Mutating a minibinder against a DUF4265 domain-containing protein

A phenylalanine in a loop is the landmark of this site on a bacterial DUF4265 domain-containing protein. Beside it lie strands bearing valine and leucine, bordered by charged side chains. The binder is a helical protein of 66 residues. Nothing here is measured experimentally: structures and binding effects alike are computational predictions.

Target sequence: MQPPKGFRLMGQTVKVYFRLVQDEDGYPPVAVESVWAQPTTRASEFVLDNLPFFAREATLGDTVLVREEDGHLWFEQVVHRSRNSLVRVVFFDRACVERVNNQLVALGCSTEYIKAHNLLAASIPENVNLRDVQDYLQAEASEGAIDYEEPILRQ

Starting binder sequence: QSLSSSFALQQKFMNKYDIFEIEDDEELLARLEEMKREVEEAGDSRLDGLLNYLDRQIEETRERLQ

The two are predicted to dock like this:
């Protein structure tokens, strides 16, 4: 459970919850994912403030519409798309996590790593050339210690 | 998505076997061989990248054990 972010005043972060549809193979491994978000001047709209590891509908910087149900703010739809792309890396070999993270950061990405799932999520902002990131990840995948996906491309 | 991508299916296997916390090479080899058996039994080309990695890791682990 994430620690509290303080009080429910304007400007405080909240969690937006995504219902995840699990496929026949049981992927993703969880049915619900939460993502931190910042309030906007519109009561039911929030700007995502970190990276989803499993959700495919929205990413960092998107403004999302939510609906409150059972004490949670549930994702309904994206109302404004940021220019950030989202990629994810699965590691077969944990020895390369630091190298991959550092290179993605050096290219200009923001990254988050979740050890429990061997996943790194990276946001690729508008000013970072998507092709450079793709070329790097393809080179690492060809070495055989990772695979990657591109759930959201905004360039 | 009704079927997992290669990424998703391979991530699922990596989570299930949790090989990164195994420090003993004999235990690691046994776990890698168990994982490889399940990957081979699936017979699914979406797992080809993982299977290739497992083959290399099994060989390297055997070499460390002599």
């Amino acid at each position: 459970m994430q620690p509290p972010k303080g009080f429910r005043l304007m400007g405080q972060t909240v969690k937006v919850y995504f219902r995840l549809v699990q496929d026949e193979d049981g992927y993703p491994p969880v049915a619900v994912e939460s993502v931190w978000a910042q309030p906007t001047t519109r009561a039911s709209e929030f700007v995502l403030d970190n990276l989803p590891f499993f959700a495919r509908e929205a990413t960092l910087g998107d403004t999302v519409l939510v609906r409150e149900e059972d004490g949670h703010l549930w994702f309904e739809q994206v109302v404004h798309r940021s220019r950030n792309s989202l990629v994810r890396v699965v590691f077969f070999d944990r020895a390369c996590v630091e190298r991959v993270n550092n290179q993605l950061v050096a290219l200009g990405c923001s990254t988050e790593y979740i050890k429990a799932h061997n996943l790194l999520a990276a946001s690729i902002p508008e000013n970072v050339n998507l092709r450079d990131v793709q070329d790097y990840l393809q080179a690492e995948a060809s070495e055989g210690a990772i695979d990657y996906e591109e759930p959201i491309l905004r360039q | 998505q009704s079927l997992s991508s290669s990424f998703a299916l391979q991530q699922k296997f990596m989570n299930k076997y949790d090989i990164f916390e195994i420090e003993d090479d004999e235990e690691l080899l046994a776990r890698l061989e168990e994982m490889k058996r399940e990957v081979e039994e699936a017979g699914d080309s979406r797992l080809d990248g993982l299977l290739n990695y497992l083959d290399r890791q099994i060989e390297e682990t055997r070499e460390r054990l002599q």

The binder lays its first helix across the target's strands and toward the target's Tyr27. That helix, a loop and the third helix surround the landmark, the target's Phe92. Each trial mutates the incumbent, the best binder so far, and is compared with it.

Trial 1. Mutating tyrosine 53 to phenylalanine is predicted to leave a stronger binder. In the third helix, the tyrosine rests against the target's Phe92 and Asp93 and hydrogen bonds to the Phe92 backbone. Phenylalanine gives up that bond but keeps the packing. The hydroxyl may not repay the cost of shedding its water at the interface. This variant becomes the incumbent.

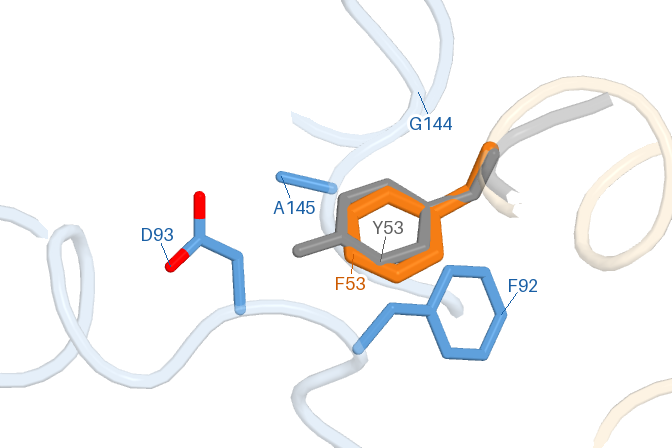
Tyrosine 53 to phenylalanine near the target's Phe92 and Asp93, with the old side chain in gray, the new in orange and target residues in blue. Dashes in these pictures mark polar contacts in a single prediction; only those that persist from model to model count as bonds in the text.

Trial 2. With phenylalanine 7 changed to asparagine, binding is predicted to be far looser than the incumbent's. From the first helix, the ring lies against the target's Arg88, Val89, Val90, Leu119, Asp147, Tyr148 and Glu149. The variant has no reliable bound arrangement, presumably because a small polar amide cannot cover this broad patch. Phe7 stays.

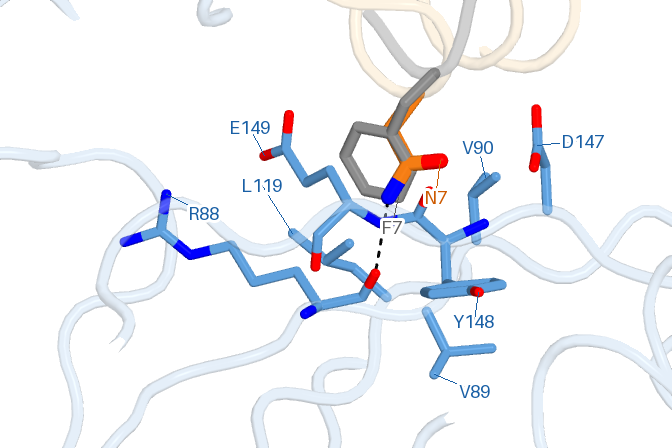
Phenylalanine 7 to asparagine, with the target's Arg88, Val90, Leu119 and Tyr148.

Trial 3. Asparagine 15 to aspartate gives a predicted gain in affinity. In the incumbent, this first-helix asparagine only grazes the target's Pro29, Ala116 and His117. Aspartate settles against Pro29 and His117 and hydrogen bonds to the histidine. A carboxylate is a strong hydrogen bond acceptor, which may steady the pairing. Asp15 is carried forward.

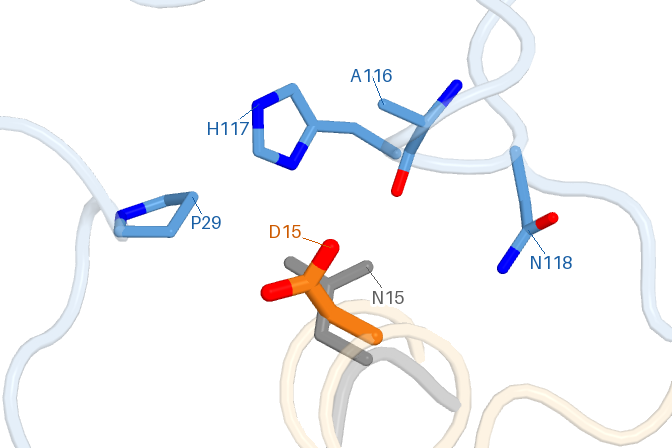
Asparagine 15 to aspartate, with the target's Pro29, Ala116 and His117.

Trial 4. The glutamine 11 to valine variant looks, in the model, neither better nor worse than the incumbent. This first-helix glutamine touches the target's Tyr27, Val90 and Leu119 and hydrogen bonds to the backbone of its His117. Valine keeps the packing without the bond, which suggests the bond is dispensable. Elsewhere, the binder's Gln10 gains packing with the target's Asp147, and its Phe20 loses touch with the target's Asn118. The incumbent stands.

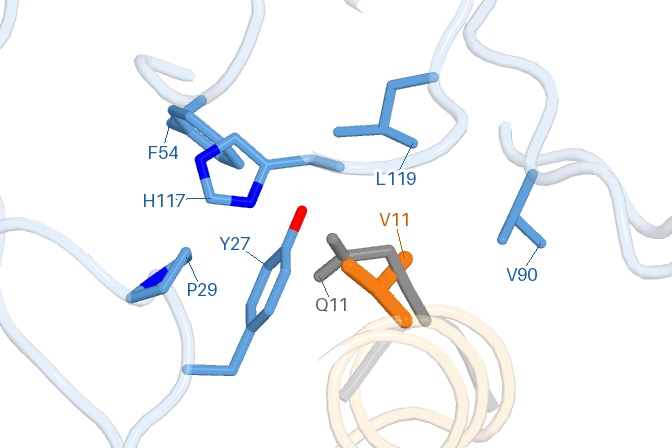
Glutamine 11 to valine, with the target's Tyr27, Val90, His117 and Leu119.

Trial 5. The computed effect of glutamine 66 to alanine on binding is about neutral. This is the binder's last residue, and neither side chain makes lasting contact with the target, so there is little to gain or lose. The mutation is not kept.

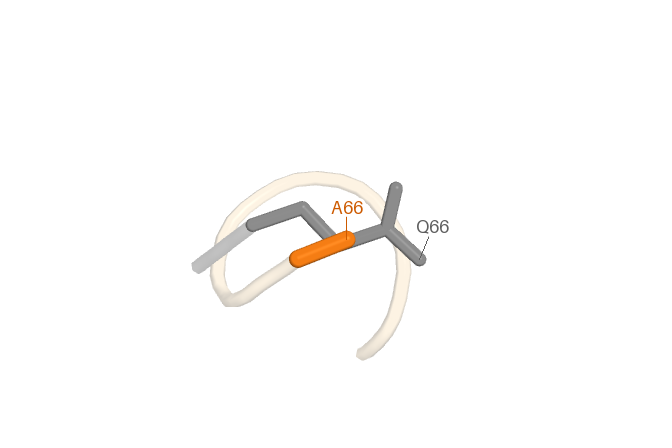
Glutamine 66 to alanine, with no target residue near enough to be drawn.

Trial 6. With glutamine 11 to glutamate and lysine 12 to arginine, predicted binding falls far behind the incumbent's. Beforehand, Gln11 meets the target's Tyr27, Val90, Leu119 and His117 backbone, while Lys12 leans on the target's Asp25. Afterward, the binder cannot be placed with confidence. Putting a charge against nonpolar side chains at position 11 is a plausible cause, but arginine's share cannot be separated. Both are dropped.

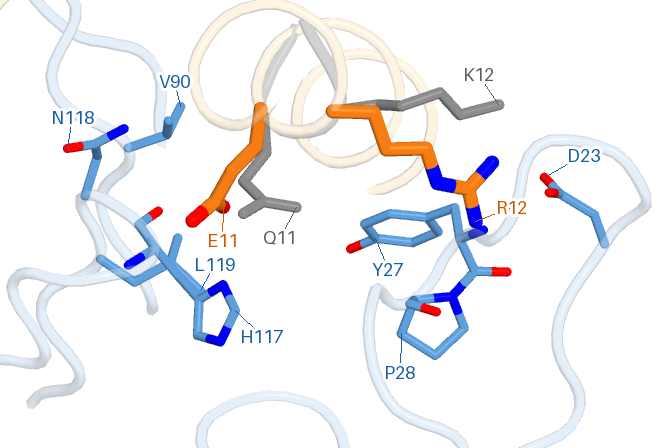
Glutamine 11 to glutamate and lysine 12 to arginine, laid onto the earlier pose, with the target's Asp23, Tyr27, Val90 and Leu119.

Trial 7. Swapping serine 4 to lysine, lysine 12 to methionine and serine 45 to proline is expected to leave a weaker binder. In the opening loop, Ser4 only brushes the target's Asp23, whereas Lys4 forms salt bridges with the target's Asp23 and Asp25 and lies against its Tyr27. Met12 loses the lysine's contact with Asp25, and loop position 45 has no steady partner either way. The binder also sits differently on the target, so the new salt bridges are not simple additions to the old interface. No single mutation can be blamed, and none is kept.

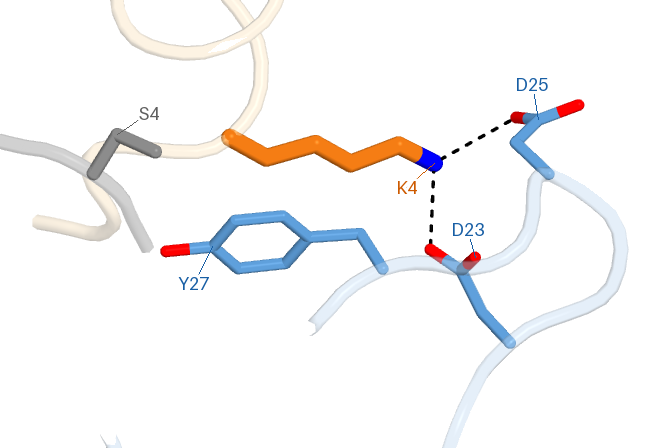
Serine 4 to lysine, with the old binder laid onto the new pose, beside the target's Asp23, Asp25 and Tyr27.

Trial 8. With alanine 8 to arginine and leucine 50 to arginine, the modelled binder is likely much looser than the incumbent. Ala8 in the first helix rests on the target's Tyr27, and Leu50 in the third rests on its Phe92. The variant yields no trustworthy complex. Long, charged side chains may crowd these nonpolar contacts, though either mutation could be responsible. The incumbent is unchanged.

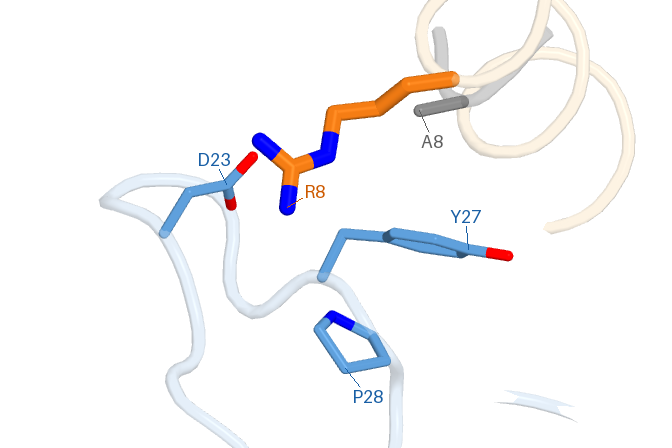
Alanine 8 to arginine, with the target's Asp23, Tyr27 and Pro28.

Trial 9. Glutamine 11 to valine, phenylalanine 20 to asparagine and asparagine 52 to isoleucine together bring a predicted affinity gain. In the binder's loop, Phe20 lies against the target's Phe92, Asp93, Arg94 and Asn118. Asn20 instead hydrogen bonds to the backbone of Phe92 and Arg94 while still touching Arg94. Val11 rests on the target's Tyr27 and Val90, giving up Leu119 and the His117 bond. Third-helix position 52 makes no stable contact before or after.

Elsewhere, the binder's Ser6 gains a hydrogen bond to the target's Asp147, and its Arg56 loses one to the target's Gly144 backbone. Since valine alone is neutral in trial 4, Asn20's backbone bonds are an appealing explanation, but this trial does not isolate them. All three mutations enter the incumbent.

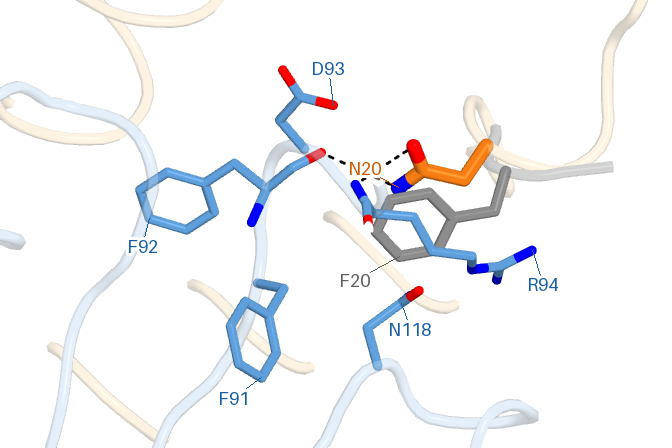
Phenylalanine 20 to asparagine, with the target's Phe92, Asp93, Arg94 and Asn118.

Trial 10. The variant with phenylalanine 7 to lysine, valine 11 to isoleucine and arginine 56 to histidine looks like a far worse binder in the prediction. It alters the ring on the target's strands, the valine against the target's Tyr27 and Val90, and the third-helix arginine bonded to the target's Glu143 backbone. No dependable binding geometry emerges. Trial 2 makes loss of the ring the leading suspect, without clearing the other mutations. All are discarded.

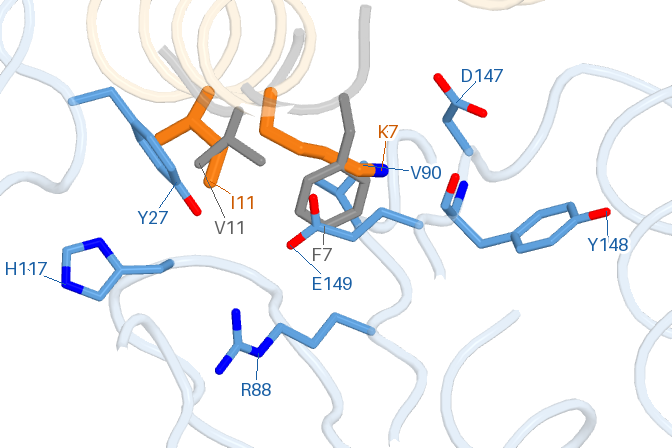
Phenylalanine 7 to lysine and valine 11 to isoleucine, with the target's Tyr27, Arg88, Val90 and Glu149.

Trial 11. The predicted effect of phenylalanine 53 to leucine on binding is strongly detrimental. Leucine still touches the target's Phe92 but no longer its Asp93. The binder's Gln10 also loses its contacts with the target's Phe92 and Asp147, and its Arg56 loses the Glu143 backbone bond. New contacts appear, including the binder's Ile19 against Phe92, but evidently do not compensate. Alongside trial 1, this suggests that position 53 needs the size and flatness of a ring as well as nonpolar character. Phe53 stays.

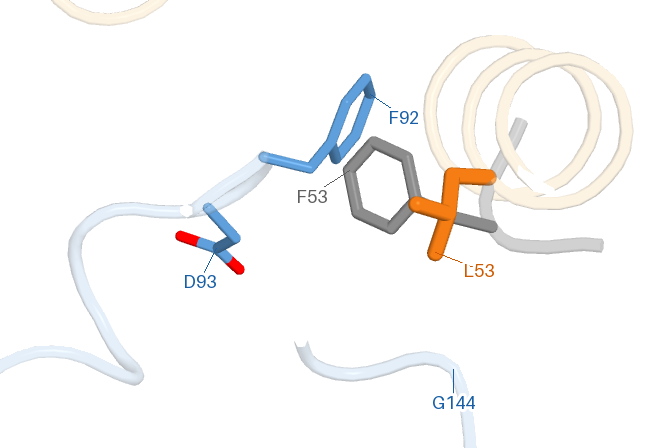
Phenylalanine 53 to leucine, with the target's Phe92, Asp93 and Gly144.

Trial 12. Modelled binding by the asparagine 20 to leucine variant trails the incumbent's by a wide margin. Leucine spreads over the target's Phe92, Asp93, Arg94 and Asn118, and its own backbone hydrogen bonds to Arg94. Its side chain, however, cannot reproduce asparagine's bonds to the target's backbone. This single mutation suggests that satisfying those backbone groups matters more here than broader packing. Asn20 is retained.

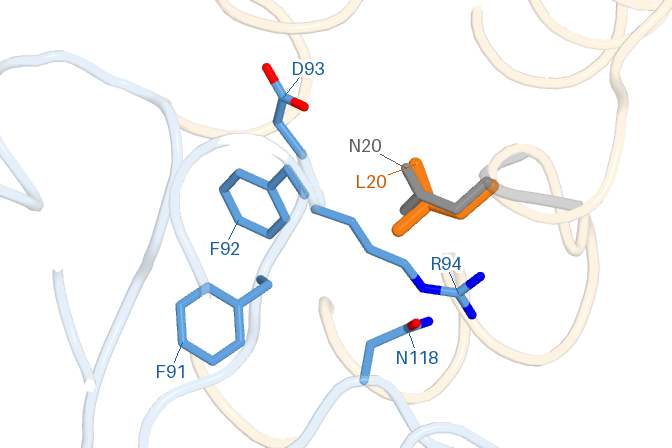
Asparagine 20 to leucine, with the target's Phe92, Asp93, Arg94 and Asn118.

Trial 13. Exchanging phenylalanine 7 for lysine and valine 11 for threonine is predicted to leave a much weaker binder. Both original side chains lie against the target's Val90, and Val11 also meets its Tyr27. With a charge and a hydroxyl in their places, the model finds no convincing complex. The missing ring could be enough to explain this, so little is learned about threonine. Neither mutation is kept.

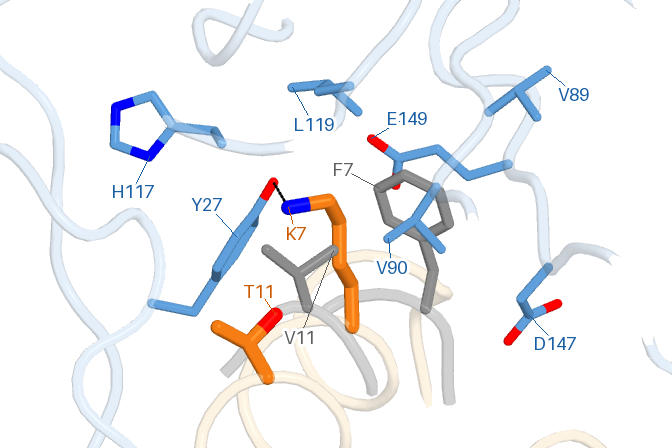
Phenylalanine 7 to lysine and valine 11 to threonine, with the target's Tyr27, Val90, Leu119 and Glu149.

Trial 14. With asparagine 20 to phenylalanine and phenylalanine 53 to tyrosine, computed binding is far looser than the incumbent's. Both restore starting residues. Phe20 regains its packing along the target's loop but loses asparagine's backbone bonds, while Tyr53 recovers its bond to the target's Phe92 backbone. The outcome agrees with trials 1 and 12, though it cannot be divided between the two positions. The incumbent holds.

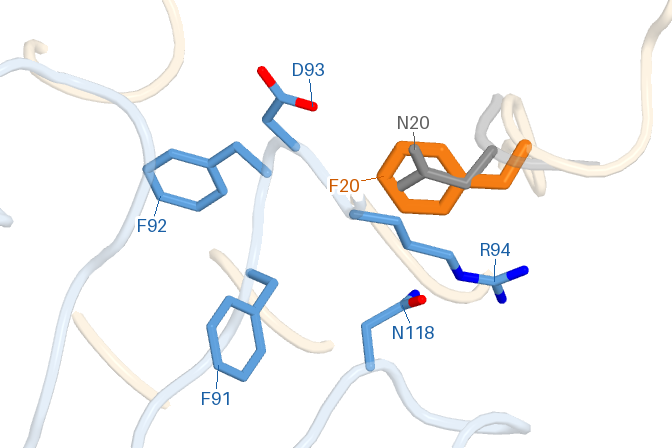
Asparagine 20 to phenylalanine, with the target's Phe92, Asp93, Arg94 and Asn118.

Trial 15. Serine 4 to histidine with phenylalanine 7 to arginine gives a large predicted loss of affinity. In the incumbent, Ser4 hydrogen bonds to the target's Asp23 and Phe7 covers the strands. The variant's position on the target is too uncertain to read contacts from. Arginine probably suits the target's Val90 and Leu119 poorly, despite the acidic residues nearby, and histidine's effect is unresolved. Both are set aside.

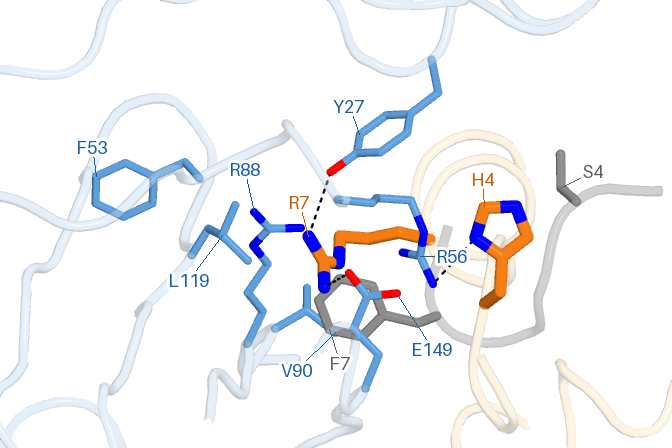
Phenylalanine 7 to arginine and serine 4 to histidine, with the target's Tyr27, Arg88, Val90 and Glu149.

Trial 16. The variant with phenylalanine 7 to alanine and glutamine 10 to methionine looks, by computation, like a far worse binder. Of the ring's partners on the target, alanine reaches only Tyr148 and Glu149. Gln10, one helical turn along, touches the target's Phe92 and hydrogen bonds to its Asp147. Methionine lies against both and the target's Val90, but forms no such bond. Lost coverage at position 7 probably dominates, although the lost bond may contribute. Neither is adopted.

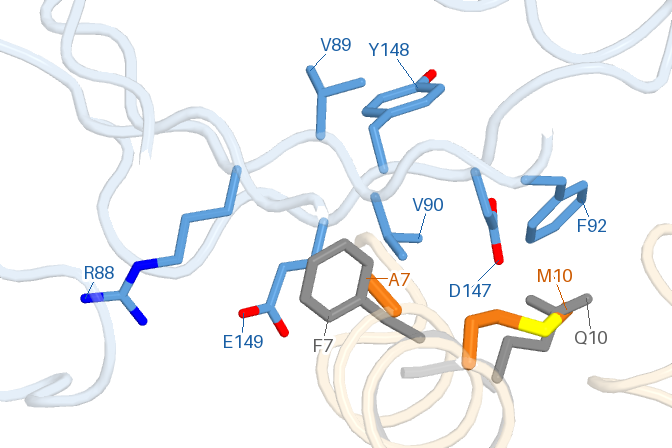
Phenylalanine 7 to alanine and glutamine 10 to methionine, with the target's Val90, Phe92, Asp147 and Tyr148.

Trial 17. The predicted effect of glutamine 57 to glutamate on binding is roughly neutral. This third-helix glutamine is only in marginal contact with the target's Asp93. Glutamate puts a like charge near that aspartate, while the binder's Asn20 gains a hydrogen bond to the target's Asn118. Water may screen the repulsion, or the new bond may offset it. The incumbent remains.

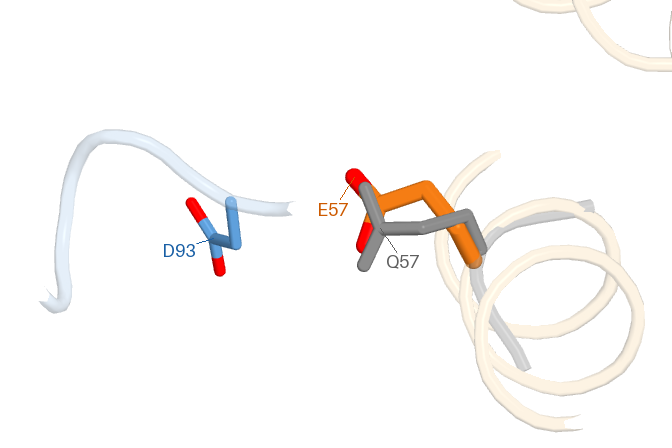
Glutamine 57 to glutamate, with the target's Asp93.

Trial 18. With glutamine 10 to asparagine and glutamine 57 to lysine, predicted binding surpasses the incumbent's. The shorter Asn10 keeps the contact with the target's Phe92 and the hydrogen bond to its Asp147, and now also nestles against that aspartate. Lys57 turns a glancing contact with the target's Asp93 into a salt bridge. Backbone hydrogen bonding appears between the binder's Phe7 and Asp147, and the binder's Ile52 and Arg56 both engage the target's Gly144. Either mutation could drive the gain, and the tolerance of glutamate in trial 17 cautions against crediting charge alone. Both are carried forward.

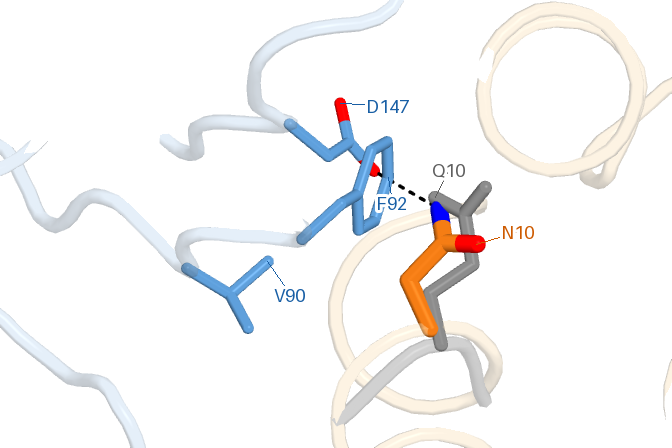
Glutamine 10 to asparagine, with the target's Val90, Phe92 and Asp147.

Trial 19. Mutating phenylalanine 7 to glutamate is expected to leave a far weaker binder. Glutamate hydrogen bonds to the target's Tyr27 and touches its Arg88, Leu119 and Glu149, but gives up Val89, Val90, Asp147 and Tyr148. It also brings a negative charge close to Glu149. The binder's Asn10 loses its packing with Asp147, and its Arg56 loses the bond to Gly144. Repulsion may add to the damage, but the common thread among replacements at position 7 is the absent ring. Phe7 is kept.

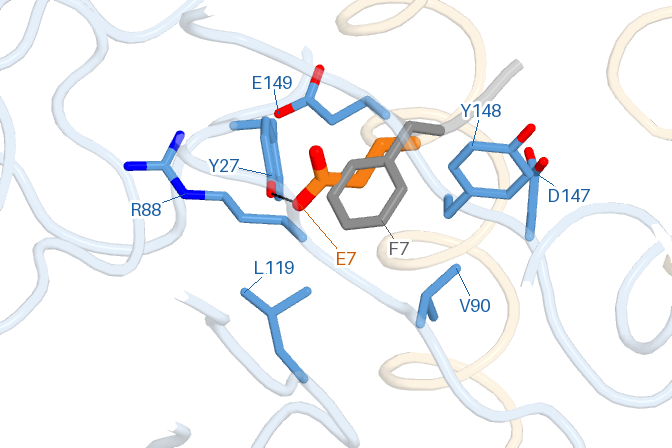
Phenylalanine 7 to glutamate, with the target's Tyr27, Arg88, Leu119 and Glu149.

The best design overall is the incumbent from trial 18. It differs from the start by Asn10, Val11, Asp15, Asn20, Ile52, Phe53 and Lys57. Its interface is modelled with confidence, and its predicted binding is far better than the starting design's.

Final binder sequence: QSLSSSFALNVKFMDKYDINEIEDDEELLARLEEMKREVEEAGDSRLDGLLIFLDRKIEETRERLQ

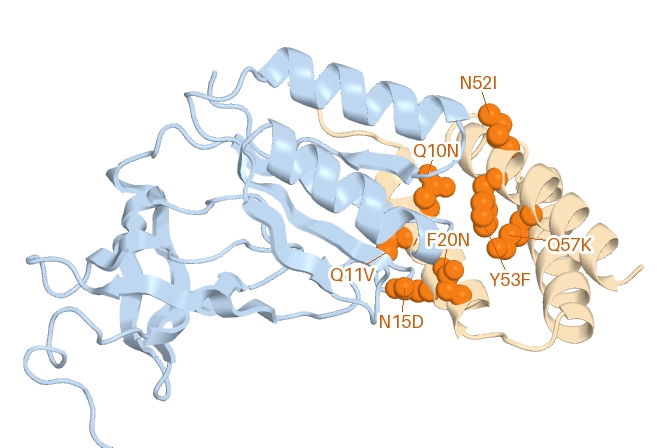
The final complex, with the target in pale blue, the binder in pale orange and side chains that differ from the start as orange spheres.

What does this target want from a binder? The predictions favor phenylalanine at binder position 7, spread across the strands around the target's Val90 and Leu119, and another at position 53 against the target's Phe92 and Asp93. The binder's Met14 and Leu50 add nonpolar contact with Phe92, while Ala8 and Val11 meet the target's Tyr27, although glutamine serves about as well at position 11.

Around this packing, the predictions favor short polar side chains: asparagine at binder position 20 for the backbone of the target's Phe92 and Arg94, and aspartate at 15 for the target's His117. Asn10 facing the target's Asp147 and Lys57 facing its Asp93 are favored as a pair.

They disfavor small, polar or charged replacements for Phe7, leucine or tyrosine at 53, and bulky nonpolar residues at 20. With less certainty, because the mutations come in pairs, they also argue against new charges at binder positions 8, 11 and 50.